A tyrosine on one of the target's helices sat at the heart of this site, with leucines close by and loops offering a histidine, an aspartate and a second tyrosine. The target was an HtaA domain-containing protein from Actinomycetes, and its partner was a 66-residue minibinder. All structures and outcomes here were computed, and none was checked at the bench.

Target sequence: MTENSNPTILSWSVKESLLQYVRALGEISYASGLVELGDELVWPLASDHHDADGVRIAEFSGAIHLRAHDGLLDIVIADPEVRVNETQGQLSVRTALDAPERVVIATLDGIESSASVLRAEVQVTAAGSAVFGANYPSGTRLSPLTIGSDRN

Starting binder: SSEEERKRWREIVKEIKKLVKQKKAEGGLSDEEIVDETIEELEKKDPSVRKKLPKIYITITFYINP

The predicted pose of the binder on its target:
């Protein structure tokens, strides 16, 4: 079996409609290694391991800052962490560039795994709703995410 | 001044969020009807809204389905 030479990344666009809106009327900044590749955001891997209970813990670096309406819309999403098993998971992020506090902004479901790629549906939590300025009620679907090394 | 214009715009955005939320809660309106009614109400309060219609349209459309 040939070893995959591509690095593991997170592909996750937060919420495409939100990004489109801010591109049109505001400003988006990327930092800490986050890049836009085509229509996707690519977050570099920082660490990836399993805990004692078999839960995968994958940490990524990167930051996106969405700003519009002279700061009325002002959202920071940084350093996403995925904690996931075969059926469910959580996505947490930092919500400020200069503070370590994390918020679990979403739950993960619809988990599909192969040897090299994990894909999940992403649904906002109550805490995540507040991060997005209450524009997305709890249960709203964000962009799906993938973790893997299968890039073209 | 541009500070006054930016403050005015923030107030328009807040009003859009309020109106769209109300019209969605009432039910029975299409997205196009929500847009048209929201613009009409904004223009009644501030006729200068006409000068910003493209931005207002984009903003209303976003808050209908964020």
């Amino acid at each position: 079996m040939t070893e995959n030479s591509n690095p593991t990344i997170l592909s996750w666009s937060v919420k495409e409609s939100l990004l489109q809106y801010v591109r049109a009327l505001g400003e988006i900044s990327y930092a800490s290694g986050l890049v836009e590749l085509g229509d996707e955001l690519v977050w570099p891997l920082a660490s990836d391991h399993h805990d004692a209970d078999g839960v995968r813990i994958a940490e990524f670096s990167g930051a996106i800052h969405l700003r519009a309406h002279d700061g009325l819309l002002d959202i920071v999403i940084a350093d996403p962490e995925v904690r996931v098993n075969e059926t469910q998971g959580q996505l947490s992020v930092r919500t400020a560039l200069d503070a370590p506090e994390r918020v679990v902004i979403a739950t993960l479901d619809g988990i599909e795994s192969s040897a090299s790629v994990l894909r999940a549906e992403v649904q906002v939590t109550a805490a995540g709703s507040a991060v997005f300025g209450a524009n997305y009620p709890s249960g709203t679907r964000l962009s799906p995410l993938t973790i893997g090394s299968d890039r073209n | 001044s541009s500070e006054e214009e930016r403050k005015r715009w923030r107030e328009i955005v807040k009003e859009i969020k309020k109106l769209v939320k109300q019209k969605k809660a009432e039910g029975g309106l299409s997205d196009e009807e929500i847009v048209d009614e929201t613009i009409e109400e904004l223009e009644k309060k501030d006729p200068s809204v006409r000068k910003k219609l493209p931005k207002i349209y984009i903003t209303i459309t976003f808050y209908i389905n964020p």

At the start, the binder's helix 3 laid Ile58, Thr59, Phe62 and Tyr63 against that central tyrosine, Tyr21. Helix 1 faced target His69, Asp70 and Leu72, while the binder's last residue, Pro66, met target Ser17 and Tyr136. Every edit was made on the binder, starting from the working design, meaning the best one so far.

## Trial 1: R6K+F62M

R6K+F62M sharply reduced predicted binding. Binder Arg6 had formed a salt bridge with target Asp70, and Phe62 had rested against target Leu18 and Tyr21, but the variant could not be placed reliably. Lysine kept the charge without arginine's hydrogen-bonding geometry, and methionine replaced a flat ring with a flexible chain. Either could have been responsible.

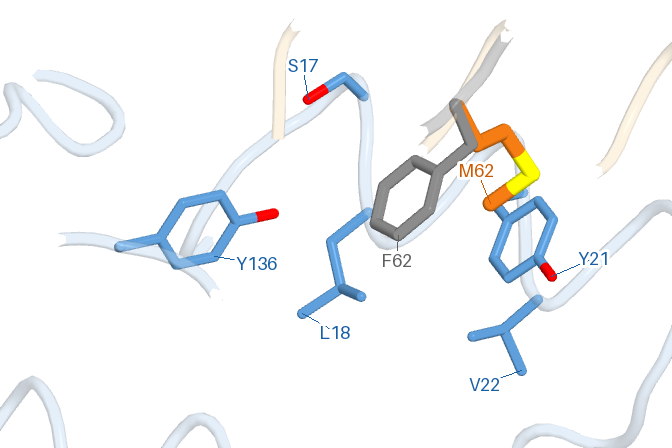
F62M overlaid on the earlier pose, with the old side chain gray, the new one orange and target residues, including Leu18 and Tyr21, blue. Only one of the repeated predictions is pictured each time, with dashes for its possible hydrogen bonds; the description keeps to bonds found in a majority of the models.

## Trial 2: V13E

With V13E, predicted affinity decreased steeply. The valine, on helix 1, had nestled against target His69 and Leu72, and with glutamate no convincing complex emerged. The likely cost was pushing a charged group against leucine, where it would have to shed water.

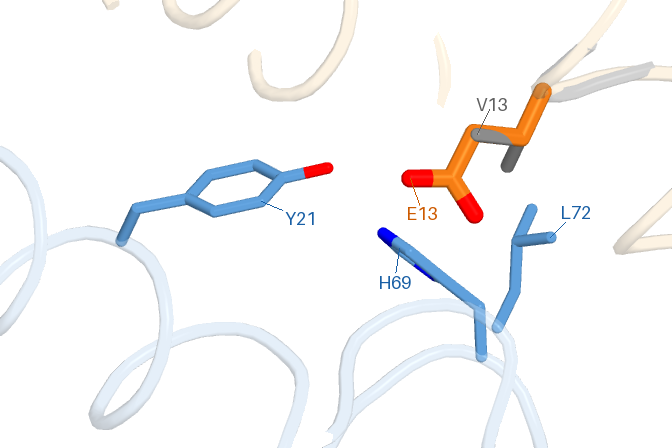
V13E laid onto the earlier pose beside target Tyr21, His69 and Leu72.

## Trial 3: R6M+K14Y

Predicted binding was reduced by R6M+K14Y. Binder Met6 still touched target Asp70 but had no charge for a salt bridge. Further along helix 1, Lys14 had leaned on target Leu72, whereas tyrosine found no lasting partner. Both losses may have contributed.

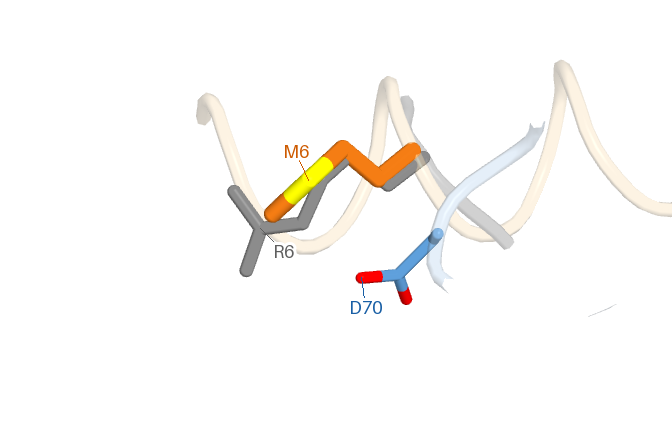
R6M next to target Asp70.

## Trial 4: T59I

T59I improved predicted binding and was carried forward. Threonine at this helix 3 position had contacted only target Tyr21, while isoleucine also reached Leu25 and His69. Exchanging a hydroxyl for hydrocarbon probably suited this largely nonpolar surface. Elsewhere, binder Pro66 gained contact with target Asn135, and binder Trp9 lost its hydrogen bond to His69.

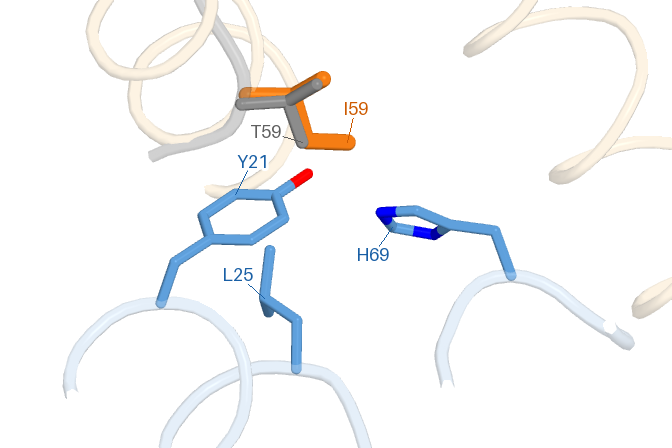
T59I among target Tyr21, Leu25 and His69.

## Trial 5: I59W+Y63K

I59W+Y63K brought a large decrease in predicted affinity. Binder Ile59 had fitted against target Tyr21, Leu25 and His69, and Tyr63 had by then settled against target Asn135. The variant had no dependable binding mode. Tryptophan may have been too bulky for isoleucine's space, though this trial alone could not separate that from the new lysine.

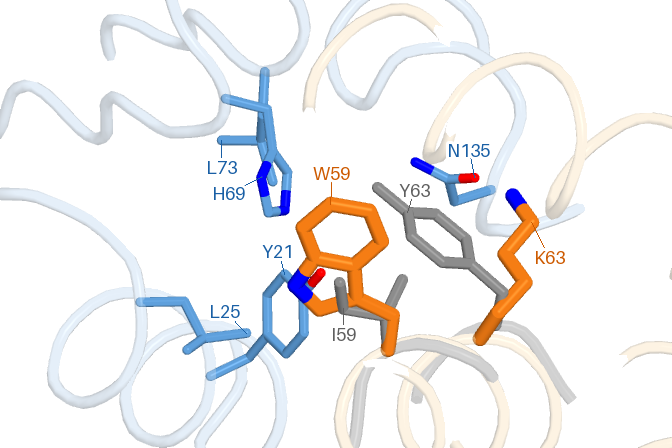
I59W+Y63K superimposed on the earlier pose, with target Tyr21, Leu25, His69 and Asn135.

## Trial 6: W9F+K14I

Predicted affinity increased with W9F+K14I, and both edits joined T59I in the working design. Binder Trp9 had no longer held a stable contact, and phenylalanine just grazed target His69. Ile14 lay against target Leu72, as lysine had. A branched nonpolar side chain was plausibly a better neighbor for leucine, but the contacts changed little and neither edit was tested alone.

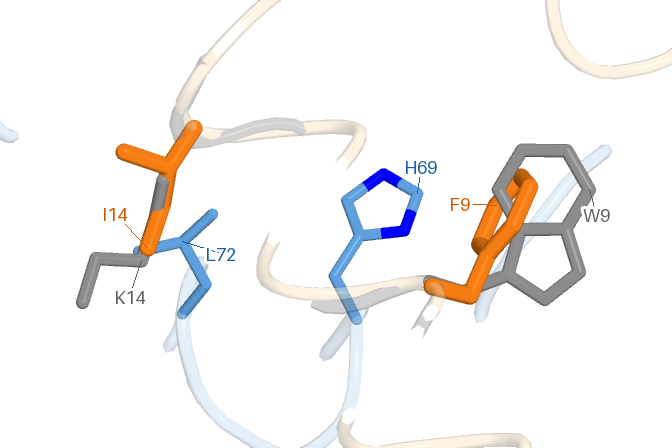
W9F+K14I facing target His69 and Leu72.

## Trial 7: T61D

T61D left predicted binding essentially unchanged and was not kept. Although on helix 3, neither threonine nor aspartate consistently touched the target, which probably explained why the added charge was tolerated.

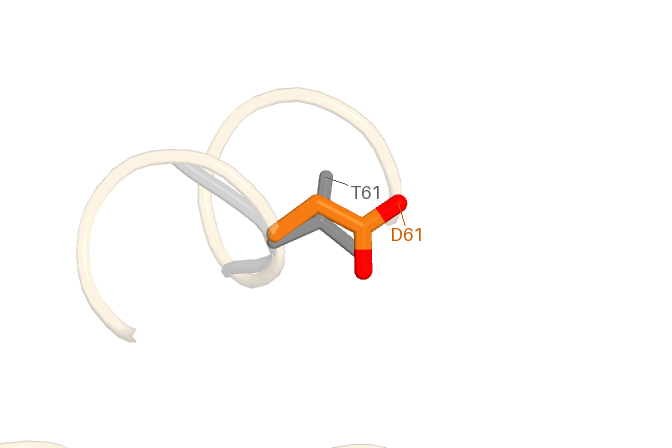
T61D, with no target residue near enough to draw.

## Trial 8: F62R+Y63F

After F62R+Y63F, predicted binding was greatly reduced, and the binder's position became uncertain. Its Phe62 had covered target Leu18 and Tyr21, whereas Tyr63 had only brushed target Tyr21, Leu73 and Asn135. Putting charged arginine on a hydrophobic patch seemed a likelier cause than removing a peripheral hydroxyl.

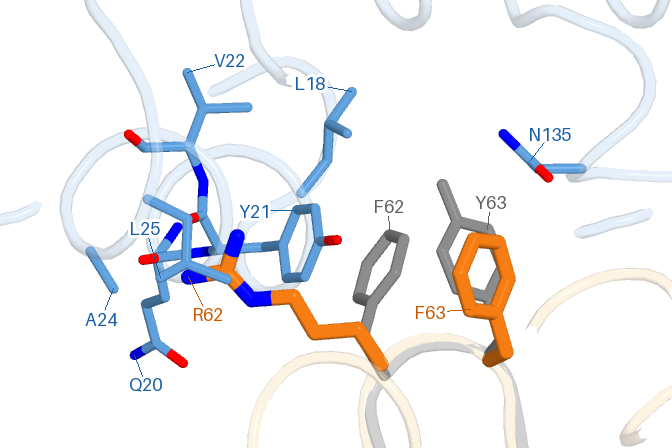
F62R+Y63F overlaid on the earlier pose near target Leu18, Tyr21, Leu25 and Asn135.

## Trial 9: E5D

Predicted affinity held about level with E5D, so the working design stayed as it was. The edit shortened an acidic side chain early in helix 1, and neither version steadily engaged the target.

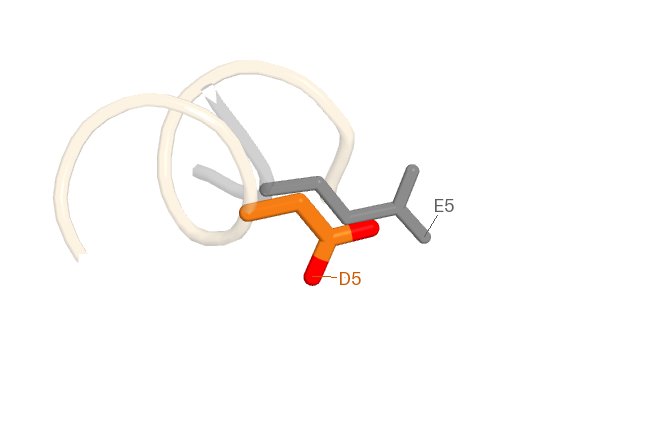
E5D, with no target residue within drawing range.

## Trial 10: Y63E

Y63E made no appreciable difference to predicted binding and was set aside. Glutamate traded tyrosine's light contacts with target Tyr21, Leu73 and Asn135 for a hydrogen bond to Asn135. At the rim of an interface, water competes for such bonds, which may be why this one brought no net gain.

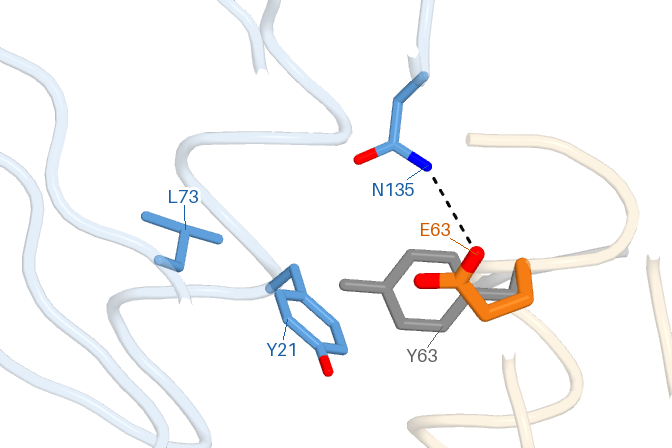
Y63E beside target Tyr21, Leu73 and Asn135.

## Trial 11: R6N+Y63I

R6N+Y63I decreased predicted affinity substantially. The salt bridge from binder Arg6 to target Asp70 disappeared, as did Tyr63's glancing contacts, and neither replacement kept hold of the target. Since position 63 had just accepted glutamate, suspicion fell on the short, neutral asparagine, although isoleucine could not be cleared.

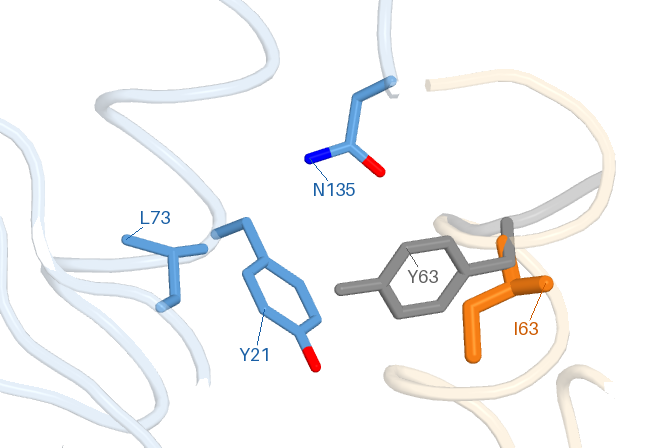
Y63I with target Tyr21, Leu73 and Asn135.

## Trial 12: V13Q+F62I

Predicted binding fell a long way with V13Q+F62I, and no trustworthy arrangement of the complex remained. Glutamine put a polar amide where binder Val13 had met target His69 and Leu72. Isoleucine removed the ring that had lain on target Leu18 and Tyr21. With both helices altered, the damage could not be apportioned.

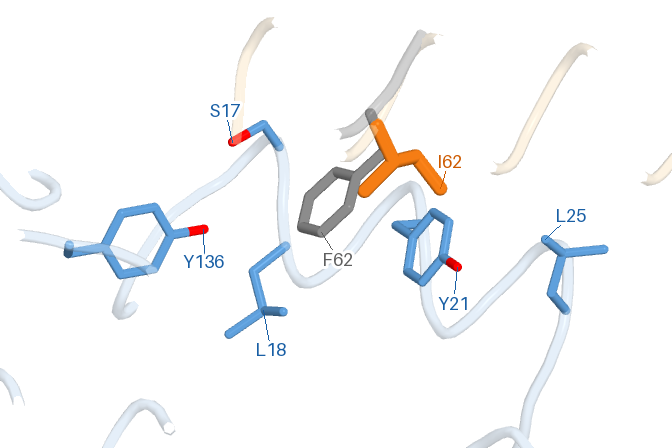
F62I laid onto the earlier pose near target Leu18, Tyr21 and Tyr136.

## Trial 13: F62L

F62L alone was enough to reduce predicted binding severely. Phenylalanine had sat against target Leu18 and Tyr21, but the leucine variant could not be docked with any certainty. Because leucine is also hydrophobic, the position apparently needed something more, probably the reach and flat face of an aromatic ring. That fitted the earlier variants carrying methionine, arginine or isoleucine here.

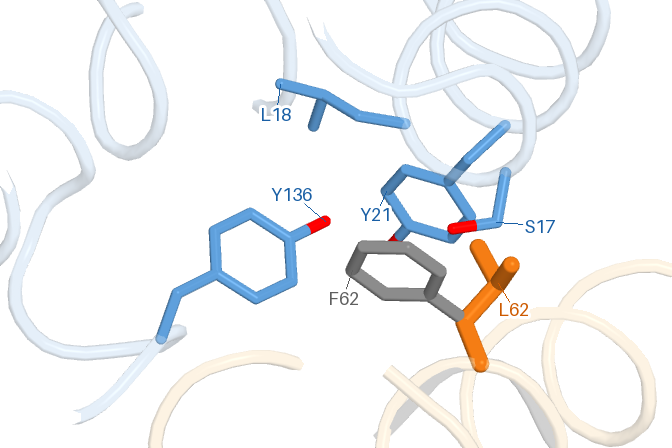
F62L superimposed on the earlier pose, with target Ser17, Leu18, Tyr21 and Tyr136.

## Trial 14: I59V+Y63K

With I59V+Y63K, predicted binding was roughly unchanged, and neither edit was adopted. Binder Val59 retained target Tyr21 but lost Leu25 and His69. Lys63 skimmed target Asn135, and binder Phe9 settled more closely on His69, perhaps compensating.

Tolerance of Lys63 here pointed to tryptophan as the problem in trial 5. Valine's showing also suggested that compact, nonpolar character mattered more at position 59 than isoleucine's extra reach.

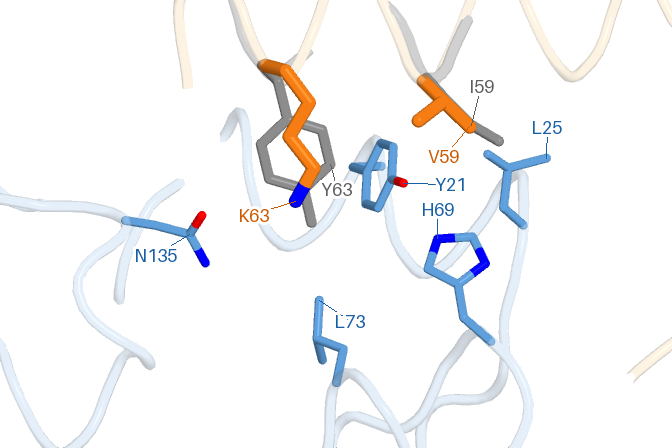
I59V+Y63K near target Tyr21, Leu25, His69 and Asn135.

## Trial 15: Y63F

Y63F hardly moved predicted affinity and was not retained. Phenylalanine kept faint contact with target Tyr21 and Asn135 while losing the touch on Leu73. The hydroxyl therefore looked dispensable, which implicated F62R in trial 8.

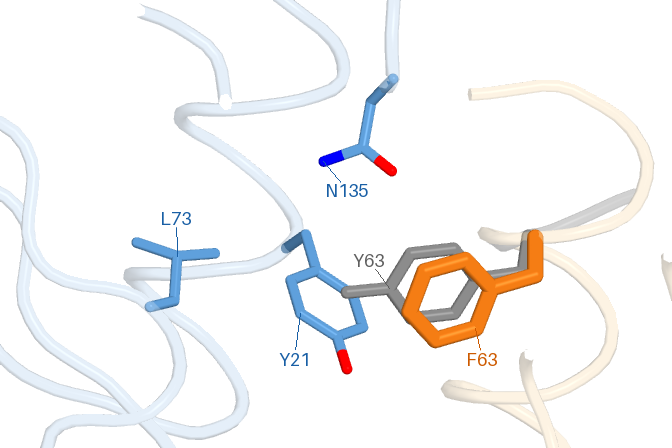
Y63F alongside target Tyr21, Leu73 and Asn135.

## Trial 16: P66W

P66W caused a marked drop in predicted affinity. The terminal proline had rested on target Tyr136 and made a backbone hydrogen bond to Ser17. Tryptophan instead made backbone hydrogen bonds to target Lys15 and Tyr136, and lay against Leu18 and Tyr136. These contacts did not explain the drop, though losing proline's rigidity or the Ser17 bond might have mattered.

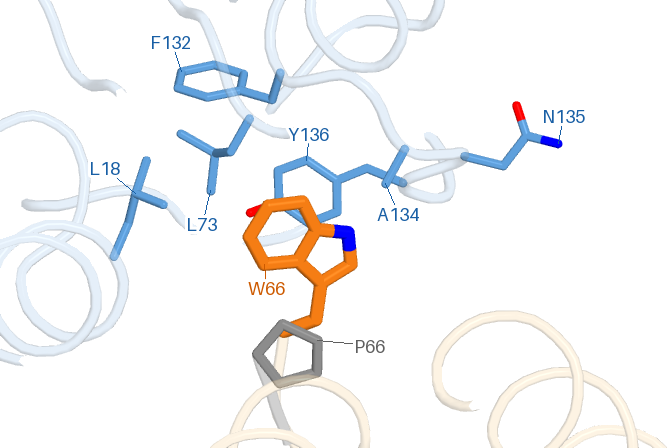
P66W among target residues including Leu18, Asn135 and Tyr136.

## Trial 17: F9N

Predicted binding stayed much the same with F9N, and the working design kept phenylalanine. Asparagine gave up only a marginal contact with target His69. A ring seemed unnecessary here, so the gain in trial 6 may have come from Ile14, from removing tryptophan, or from both.

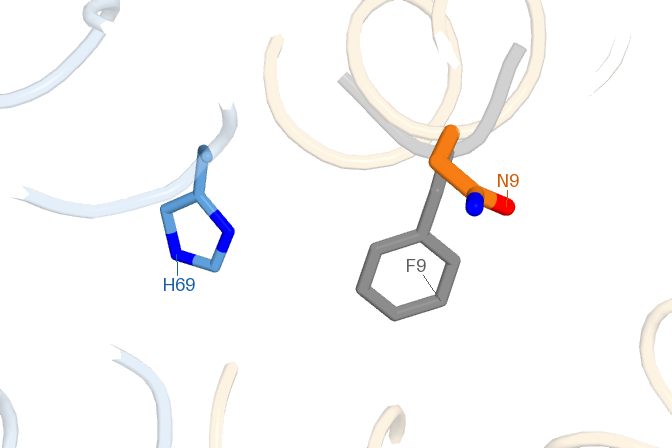
F9N near target His69.

## Trial 18: V13S+P66W

V13S+P66W strongly reduced predicted binding and left the binder without a well-defined placement. Small, polar serine replaced the valine against target His69 and Leu72, while tryptophan replaced the proline at target Ser17 and Tyr136. P66W had been very costly alone, so serine's share could not be judged.

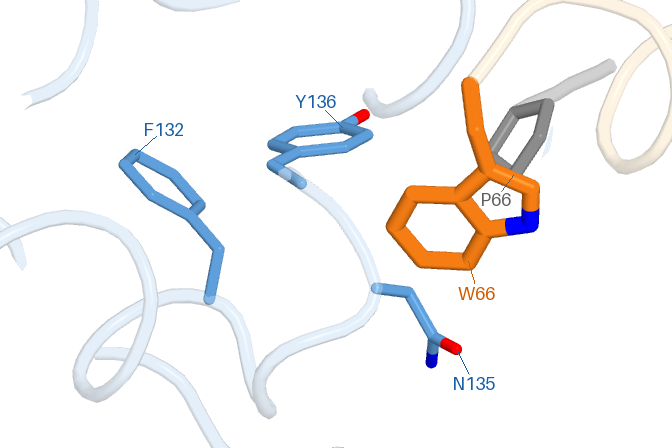
P66W beside target Phe132, Asn135 and Tyr136.

## The final design and what the target favored

The best design came from trial 6 and carried W9F+K14I+T59I. Its predicted binding was greatly improved over the start, and its interface was modelled with confidence.

Final binder: SSEEERKRFREIVIEIKKLVKQKKAEGGLSDEEIVDETIEELEKKDPSVRKKLPKIYIIITFYINP

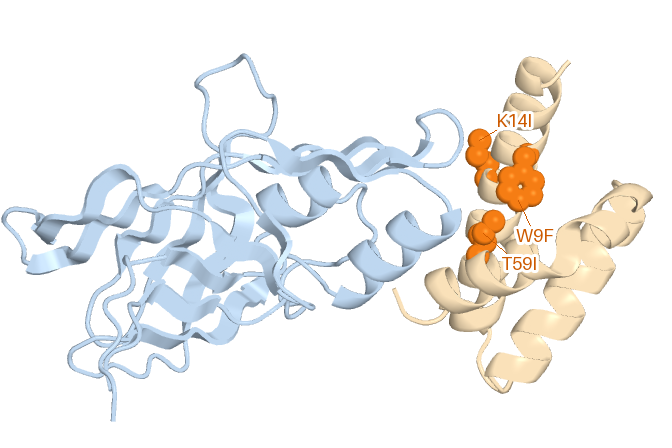
The whole final complex, with the target pale blue, the binder pale orange and the side chains changed by W9F+K14I+T59I as orange spheres.

The predictions favored close-fitting nonpolar cover for target Leu18, Tyr21 and Leu25. On the binder, that meant phenylalanine at 62 and a compact aliphatic residue at 59, supported by Lys55 and Ile58, which were never varied. Around target His69 and Leu72, they favored valine at 13 and, more tentatively, isoleucine at 14.

At target Asp70, the preferred arrangement kept the salt bridge from binder Arg6, although that residue was only ever edited alongside another. The unedited binder Arg10 added a hydrogen bond to Asp70's backbone. At the other end of the chain, proline was favored over tryptophan at 66, beside target Ser17 and Tyr136.

Binder positions 5, 9, 61 and 63 had room for variation. The predictions argued against a charge at 13, tryptophan at 59 or 66, giving up Arg6, and replacing the ring at 62, even with another hydrophobic side chain.